# Designing a nanobody against an actinomycete PIN domain

The target is a PIN domain-containing protein from Actinomycetes, and the sequence used here may be just one domain of it. The site spans helical surfaces and an adjoining loop, mixing hydrophobic side chains with charged ones.

Target sequence: MRNVIFLDTSVVCNIIPVPGLDQNSEEIKLEMANQMKSGTDFILPITTVIETGNHIAQVPNGDLRRTTAERFRSTLQMVIEGKAPWILHDIPWDKDFLMRFLAGAGTGSTYVEHATSQVGAGDLCILTEREQYADRTGINAGIWTLDRGLDAYNL

Starting nanobody: QVQLQESGGGLVQPGGSLRLSCAASGRDSSLNALSWFRQAPGKEREFVAVAIKFPEITFYADSVQGRFTVSRDDAKNTVYLQMNSLKPEDTAVYYCAIIPFTGSRRRAEYWGQGTQVTVSA

Predicted starting complex, target first:
Amino acid sequence: MRNVIFLDTSVVCNIIPVPGLDQNSEEIKLEMANQMKSGTDFILPITTVIETGNHIAQVPNGDLRRTTAERFRSTLQMVIEGKAPWILHDIPWDKDFLMRFLAGAGTGSTYVEHATSQVGAGDLCILTEREQYADRTGINAGIWTLDRGLDAYNL
Amino acid sequence: QVQLQESGGGLVQPGGSLRLSCAASGRDSSLNALSWFRQAPGKEREFVAVAIKFPEITFYADSVQGRFTVSRDDAKNTVYLQMNSLKPEDTAVYYCAIIPFTGSRRRAEYWGQGTQVTVSA
Repeated sequence: MRNVIFLDTSVVCNIIPVPGLDQNSEEIKLEMANQMKSGTDFILPITTVIETGNHIAQVPNGDLRRTTAERFRSTLQMVIEGKAPWILHDIPWDKDFLMRFLAGAGTGSTYVEHATSQVGAGDLCILTEREQYADRTGINAGIWTLDRGLDAYNL
Repeated sequence: QVQLQESGGGLVQPGGSLRLSCAASGRDSSLNALSWFRQAPGKEREFVAVAIKFPEITFYADSVQGRFTVSRDDAKNTVYLQMNSLKPEDTAVYYCAIIPFTGSRRRAEYWGQGTQVTVSA
């Protein structure tokens, strides 16, 4: 049985690590190692890349900002080359994606209801990608997050 | 073109320690996941440990967890395996290799020639 987990920004920030967002780095790296031993595949969503990049750009110390960006670049390059344990999920940004996003990605609440309750669009995009992944593959992937709001949708 | 050369094997008593080295050459991106495998006589080659650079992750086979430590010196393109609390069942030829993360089959590549570790009273 193949196990698949979507990585959110809170997890990736701990792994790079991003200064100021890395307080659980040792724990998160250990858990990733354990999941890899069990044969888990990790999916890196585009919204996680965007949000991690935004956090890096806000690191106050210029030297740390530069070296953190370099580590992130190197990690993404290894993902591109198939030499890191994270997988790209080629999801078209199209009508079907936006229709699922607006309908709430199968959560029972619409985008408007989620936004009204202060749930971020990035979180809903991850849920939308997971819904499309399940439709394409039949696999109900997990979401690995430190955010309790997003964690509520891990079946 | 990746080339790997192991060294540091030898004879040691149970409970002893050894440190293996693997000198690597190749493009930096080809050396992202440097690993150790071992093969005891008459047995299949088995995974021991891996040190991934980007993202920075290490992990170990259950049989060596807590006793072995893998580390890298990227300036020298070298990976090390520190083996403590050695047991007779650790006796094997130890190989350095690269683990790709593509495809459904995880076949290690670019094997070194191996270095013998013998643990006996």

Residues are numbered sequentially along each chain, without an antibody numbering scheme. All structures and binding effects here are computed, and none has been measured.

The nanobody's CDR2 lies against the target's helices and Pro85, while CDR1 and CDR3 approach the stretch from Met78 to Pro85. Each design is compared with the baseline, meaning the best sequence so far.

## The CDR2 tip and its flanking loops

The first design combines P55N and T102H. In the nanobody, Pro55 nestles against the target's Ile15, Thr75, Pro85 and Trp86, while Thr102 in CDR3 touches target Gly82. The result is a large predicted loss, with no reliable binding pose. A polar asparagine may suit that mostly hydrophobic patch poorly, but the histidine could also contribute.

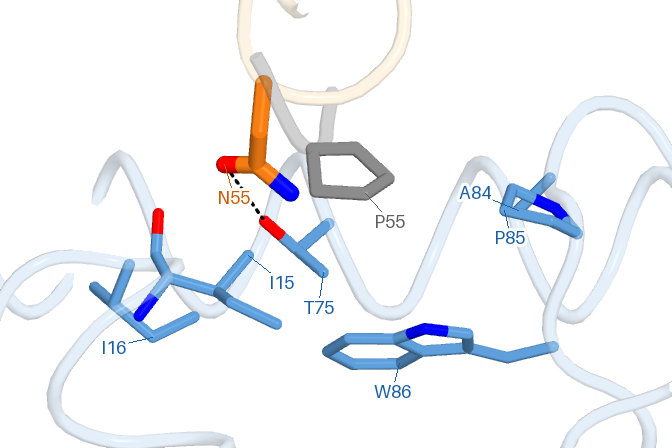
P55N near target Ile15, Thr75, Pro85 and Trp86, with the old side chain in gray, the new one in orange and target residues in blue. In every panel, a dashed line is a polar contact in that particular model; a bond that most other predictions lack is treated as absent in the text.

I52L and I57N both alter CDR2. Ile52 rests on the target's Met36 and Pro85, and Ile57 lies along its Lys29, Met32 and Ala33. The calculation strongly disfavors the pair and cannot place the nanobody with confidence. Leucine shifts a branch point and asparagine removes hydrophobic surface, so either might loosen the fit.

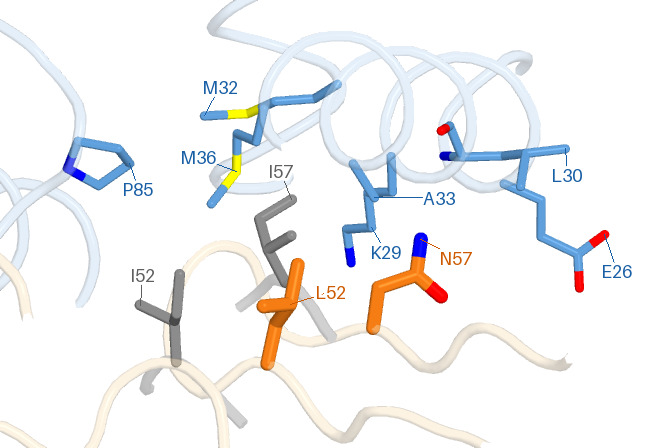
I52L and I57N near target Lys29, Met32, Ala33, Met36 and Pro85.

Next come N32F and R106H. Asn32 in CDR1 touches target Met78 and hydrogen-bonds to the backbone of target Lys83, while Arg106 in CDR3 forms a salt bridge with target Asp41. Together the changes are predicted to diminish binding sharply, and no dependable pose emerges. Phenylalanine cannot make that side-chain hydrogen bond and histidine is usually uncharged, though their effects can't be separated.

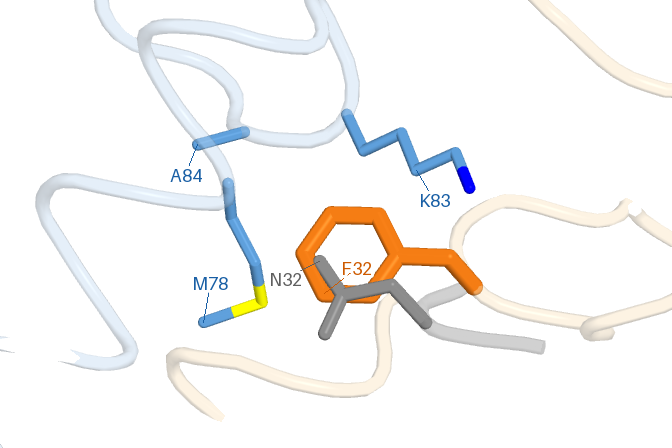
N32F beside target Met78, Lys83 and Ala84.

P55F, on its own, replaces the proline that sits among target Ile15, Thr75, Pro85 and Trp86. It is predicted to destabilize the complex considerably. Phe55 keeps Ile15 and Trp86 and reaches Met32, but leaves Thr75 and Pro85. The nanobody's Phe54 gains contacts, yet its Ser29 and Asn32 come away from target Met78. Hydrophobicity alone seems insufficient here, and proline's compact shape and backbone constraint probably matter.

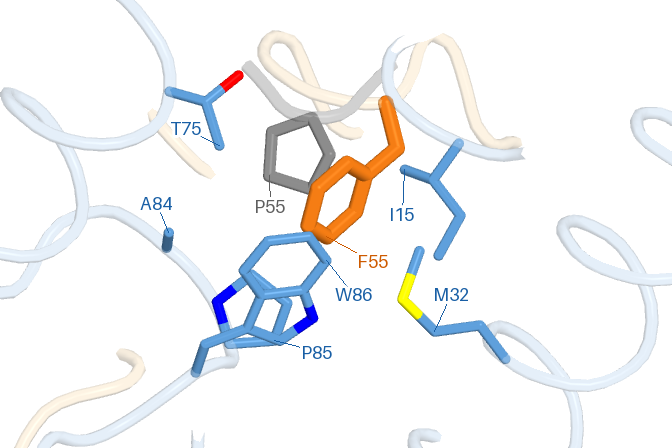
P55F among target Ile15, Met32, Thr75, Pro85 and Trp86.

F54Q with P55V changes that same proline along with its neighbor Phe54, whose ring lies on the target's Arg71, Ser74 and Thr75. The predicted loss is large, and the pose becomes uncertain. Removing both a flat aromatic face and a backbone constraint plausibly unsettles the loop tip.

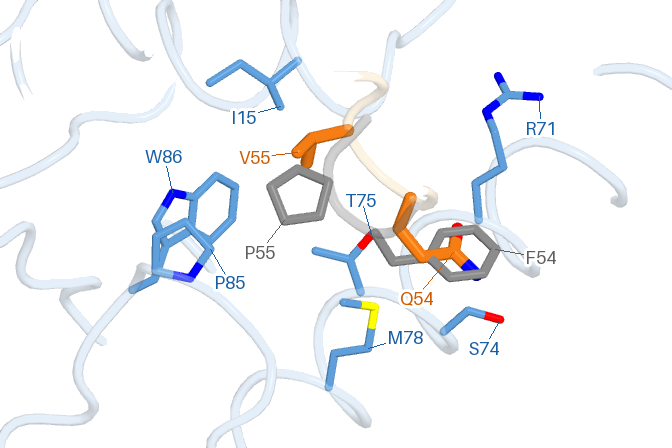
F54Q and P55V near target Ile15, Arg71, Ser74, Thr75, Pro85 and Trp86.

## CDR1 and the CDR2 turn

S29Y and N32V replace small polar CDR1 residues that both touch target Met78. Ser29 also hydrogen-bonds to target Glu81, and Asn32 to the backbone of target Lys83. This design is heavily disfavored by the calculation, which finds no convincing pose. Tyrosine may be too bulky, and valine has no side-chain group for hydrogen bonding.

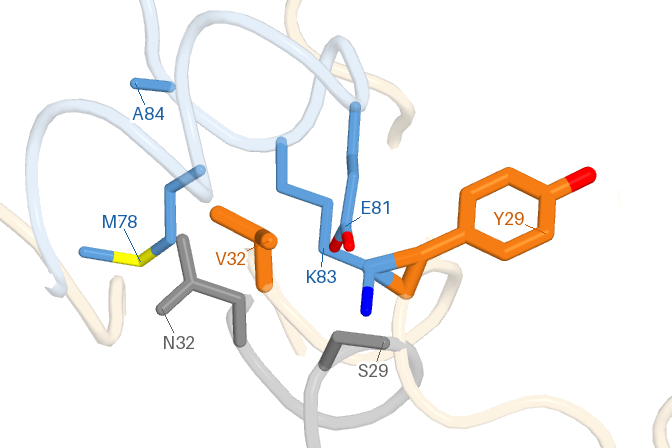
S29Y and N32V near target Met78, Glu81 and Lys83.

Another CDR1 design pairs S30E with N32Q. Ser30 only grazes target Lys83, whereas Asn32 bonds to that residue's backbone. Binding is predicted to fall steeply, with no trustworthy pose. Glutamine retains the amide but extends it, which could spoil the geometry. Every Asn32 replacement so far has had a partner change, however, so its importance remains an inference.

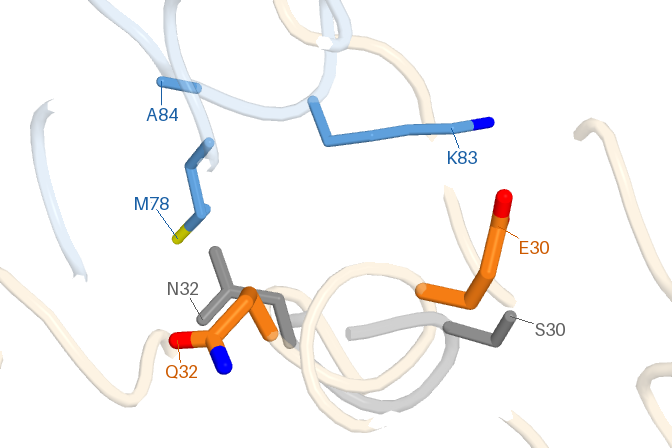
S30E and N32Q near target Met78, Lys83 and Ala84.

P55I and E56P effectively move the CDR2 proline along by one position. Pro55 occupies the patch around target Trp86, and Glu56 forms salt bridges with target Lys29 and Arg71. The changes are predicted to destabilize the complex greatly, leaving its arrangement unresolved. They remove a negative charge and probably reshape the turn as well.

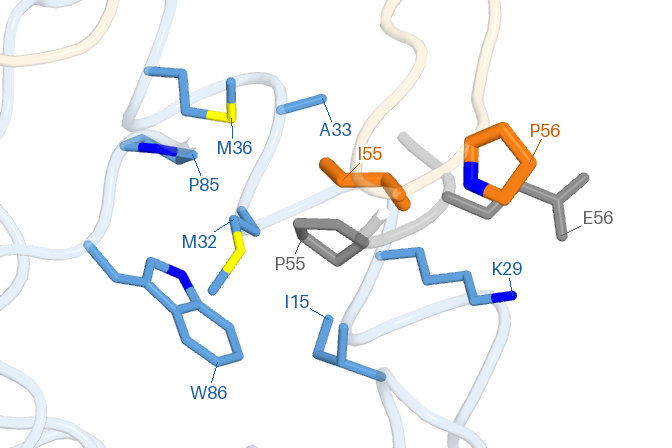
P55I and E56P near target Ile15, Lys29, Met32, Pro85 and Trp86.

## Along the helix from Lys29 to Lys37

F59H changes a CDR2 ring that covers the target's Ala33, Met36 and Lys37. It gives a predicted loss. His59 retains only Ala33, and elsewhere the nanobody's Ser29 loses its target contacts and its Glu56 loses the bridge to target Lys29. The smaller, more polar ring likely covers this helix less well.

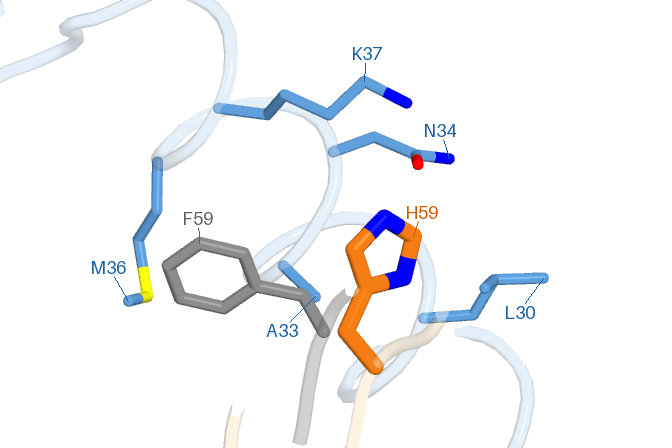
F59H against target Ala33, Met36 and Lys37.

S30W and I52F introduce aromatics where Ser30 brushes target Lys83 and Ile52 meets target Met36 and Pro85. The calculation disfavors them by a wide margin. Trp30 does lie against Lys83, but Phe52 keeps only Met36. The nanobody's Ser29, Phe54 and Pro55 also lose contacts with the helix carrying target Thr75, suggesting that the added bulk displaces the loops.

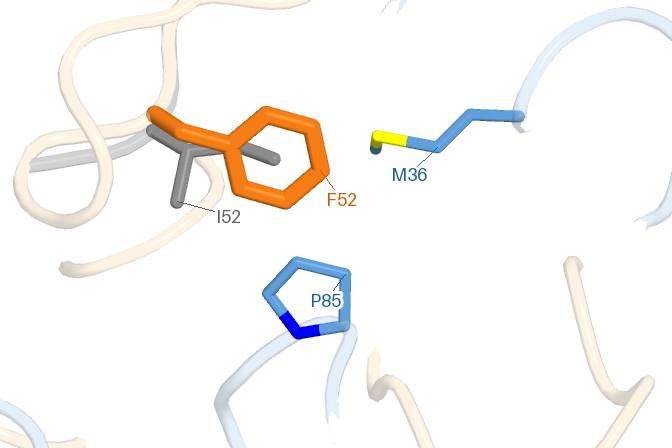
I52F beside target Met36 and Pro85.

F59R puts a positive charge in place of the ring on target Ala33, Met36 and Lys37. It is predicted to diminish binding severely, and no pose is well supported. Repulsion from Lys37 may add to the cost. Taken with the histidine result, this points to a preference for a nonpolar side chain.

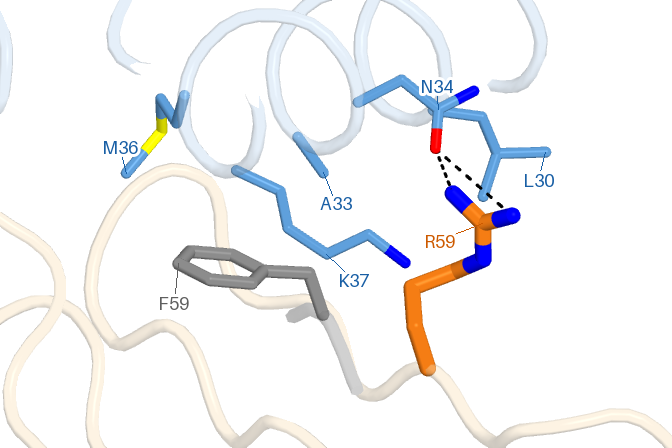
F59R near target Ala33, Met36 and Lys37.

E56D shortens the acidic side chain that bridges target Lys29 and Arg71. The outcome is a predicted loss. Asp56 holds Lys29 but no longer pairs with Arg71, and the nanobody's Ser29 lets go of target Met78 and Glu81. Glutamate's extra methylene apparently provides useful reach.

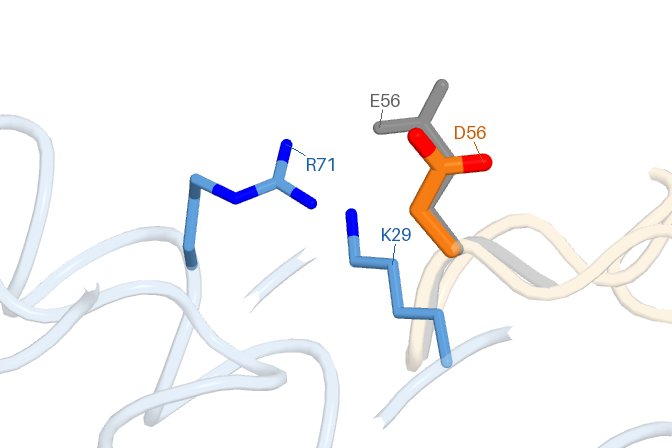
E56D with target Lys29 and Arg71.

## Around the Gly82 to Pro85 loop

S30D and T102Q change the CDR1 serine that skims target Lys83 and the CDR3 threonine on target Gly82. The pair is predicted to boost binding and becomes the baseline. Asp30 forms a salt bridge with Lys83, and Gln102 still touches Gly82.

CDR3 also rearranges: Gly103 gains a backbone hydrogen bond with target Ala84 and Ser104 meets target Gly39, while Phe101 loses its backbone bond to Gly82 and its contact with Lys83. Charge pairing is an attractive explanation, but neither change is tested alone. The earlier acidic change, S30E, came with N32Q and so offers no clean comparison.

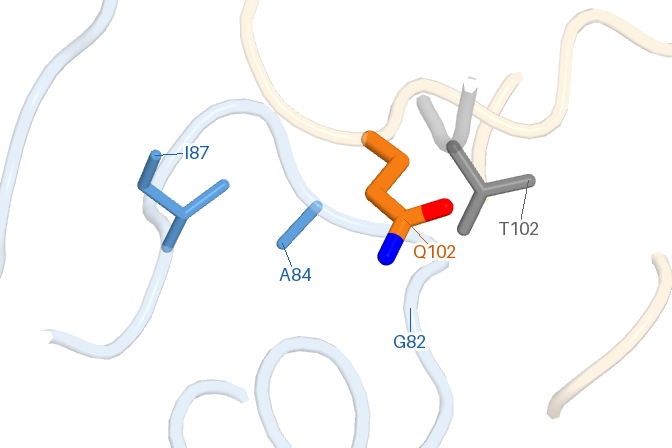
T102Q near target Gly82, Ala84 and Ile87.

On this baseline, P55S and G103Y replace the proline on the target's Trp86 patch and the glycine now bonded to target Ala84. A large predicted loss follows, without a credible pose. Serine lacks proline's rigidity and nonpolar surface, while tyrosine may not tolerate the backbone shape that glycine adopts. Both changes are discarded.

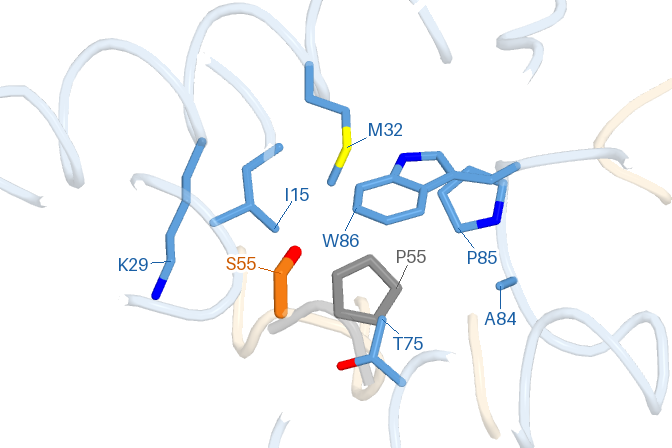
P55S near target Ile15, Thr75, Pro85 and Trp86.

P100R and R106L both fall in CDR3. Pro100 makes only glancing contact with target Gly82 and Lys83, and Arg106, no longer paired with target Asp41, just brushes target Lys37. The calculation favors this design, and both changes carry forward.

Arg100 hydrogen-bonds to the backbone of target Glu81, while Leu106 has no consistent target contact. The nanobody's Phe101 regains Gly82 and Lys83 but leaves Met36, its Gln102 leaves Gly82, and its Ile52 regains Pro85. Better seating of CDR3 or the removal of a positive charge near Lys37 could each account for the gain.

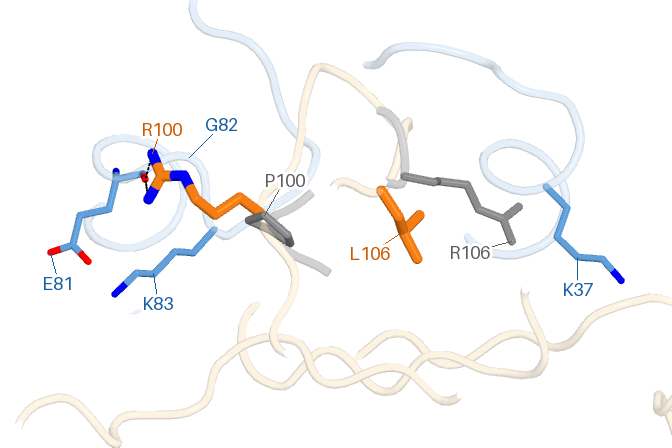
P100R and R106L with target Lys37, Glu81, Gly82 and Lys83.

## The helix face at Arg71

F54Y adds a hydroxyl to the CDR2 ring lying on target Arg71, Ser74 and Thr75. It is predicted to stabilize the complex and is kept. Tyr54 touches the same residues, while the nanobody's Arg100 loses its bond to target Glu81 and its Arg27 sits near the like-charged target Lys83. Tyrosine may suit this fairly polar surface, but the contacts don't explain the gain.

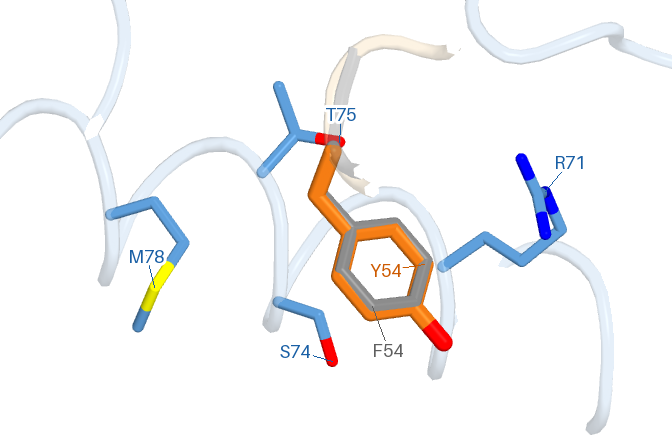
F54Y against target Arg71, Ser74 and Thr75.

## What this target wants from a binder

The best design carries S30D, F54Y, P100R, T102Q and R106L. It shows a large predicted gain over the start, with a confidently modelled interface.

Final nanobody: QVQLQESGGGLVQPGGSLRLSCAASGRDSDLNALSWFRQAPGKEREFVAVAIKYPEITFYADSVQGRFTVSRDDAKNTVYLQMNSLKPEDTAVYYCAIIRFQGSRLRAEYWGQGTQVTVSA

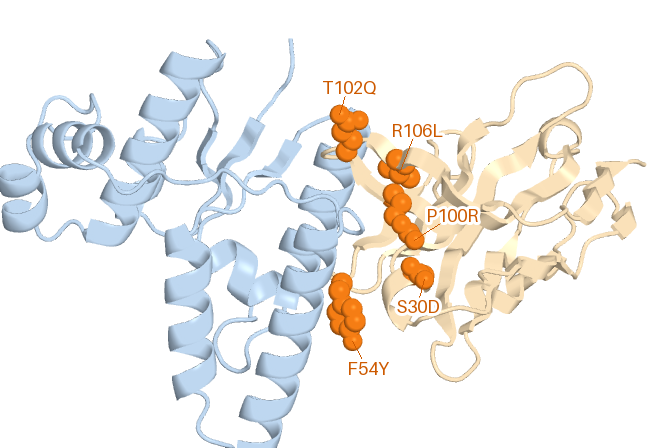
The final complex, with the target in pale blue, the nanobody in pale orange and side chains that differ from the start as orange spheres.

The predictions favor a closely fitted CDR2. It has proline at 55 against target Ile15, Thr75, Pro85 and Trp86, tyrosine at 54 on the Arg71 helix, and phenylalanine at 59 over target Ala33, Met36 and Lys37. Glutamate is preferred to aspartate at 56, although only its bridge to target Lys29 persists in the final model. Isoleucines at 52 and 57 complete the hydrophobic surface, with support only from paired changes.

Around this core, the favored designs offer acids to the target's lysines, with Asp30 meeting Lys83 and framework Asp62 meeting Lys37. The nanobody's Asn32, Phe101 and Ser104 hydrogen-bond to the target's backbone, and Phe101 also covers target Lys83 through Pro85.

The calculations argue against replacing Pro55, shortening Glu56, or putting polar or positive residues at 59. More tentatively, they discourage added bulk at 29 and 52 and any replacement of Asn32 or Gly103. The designs with predicted gains keep the CDR2 core's shape while adjusting charge and polarity around its edge.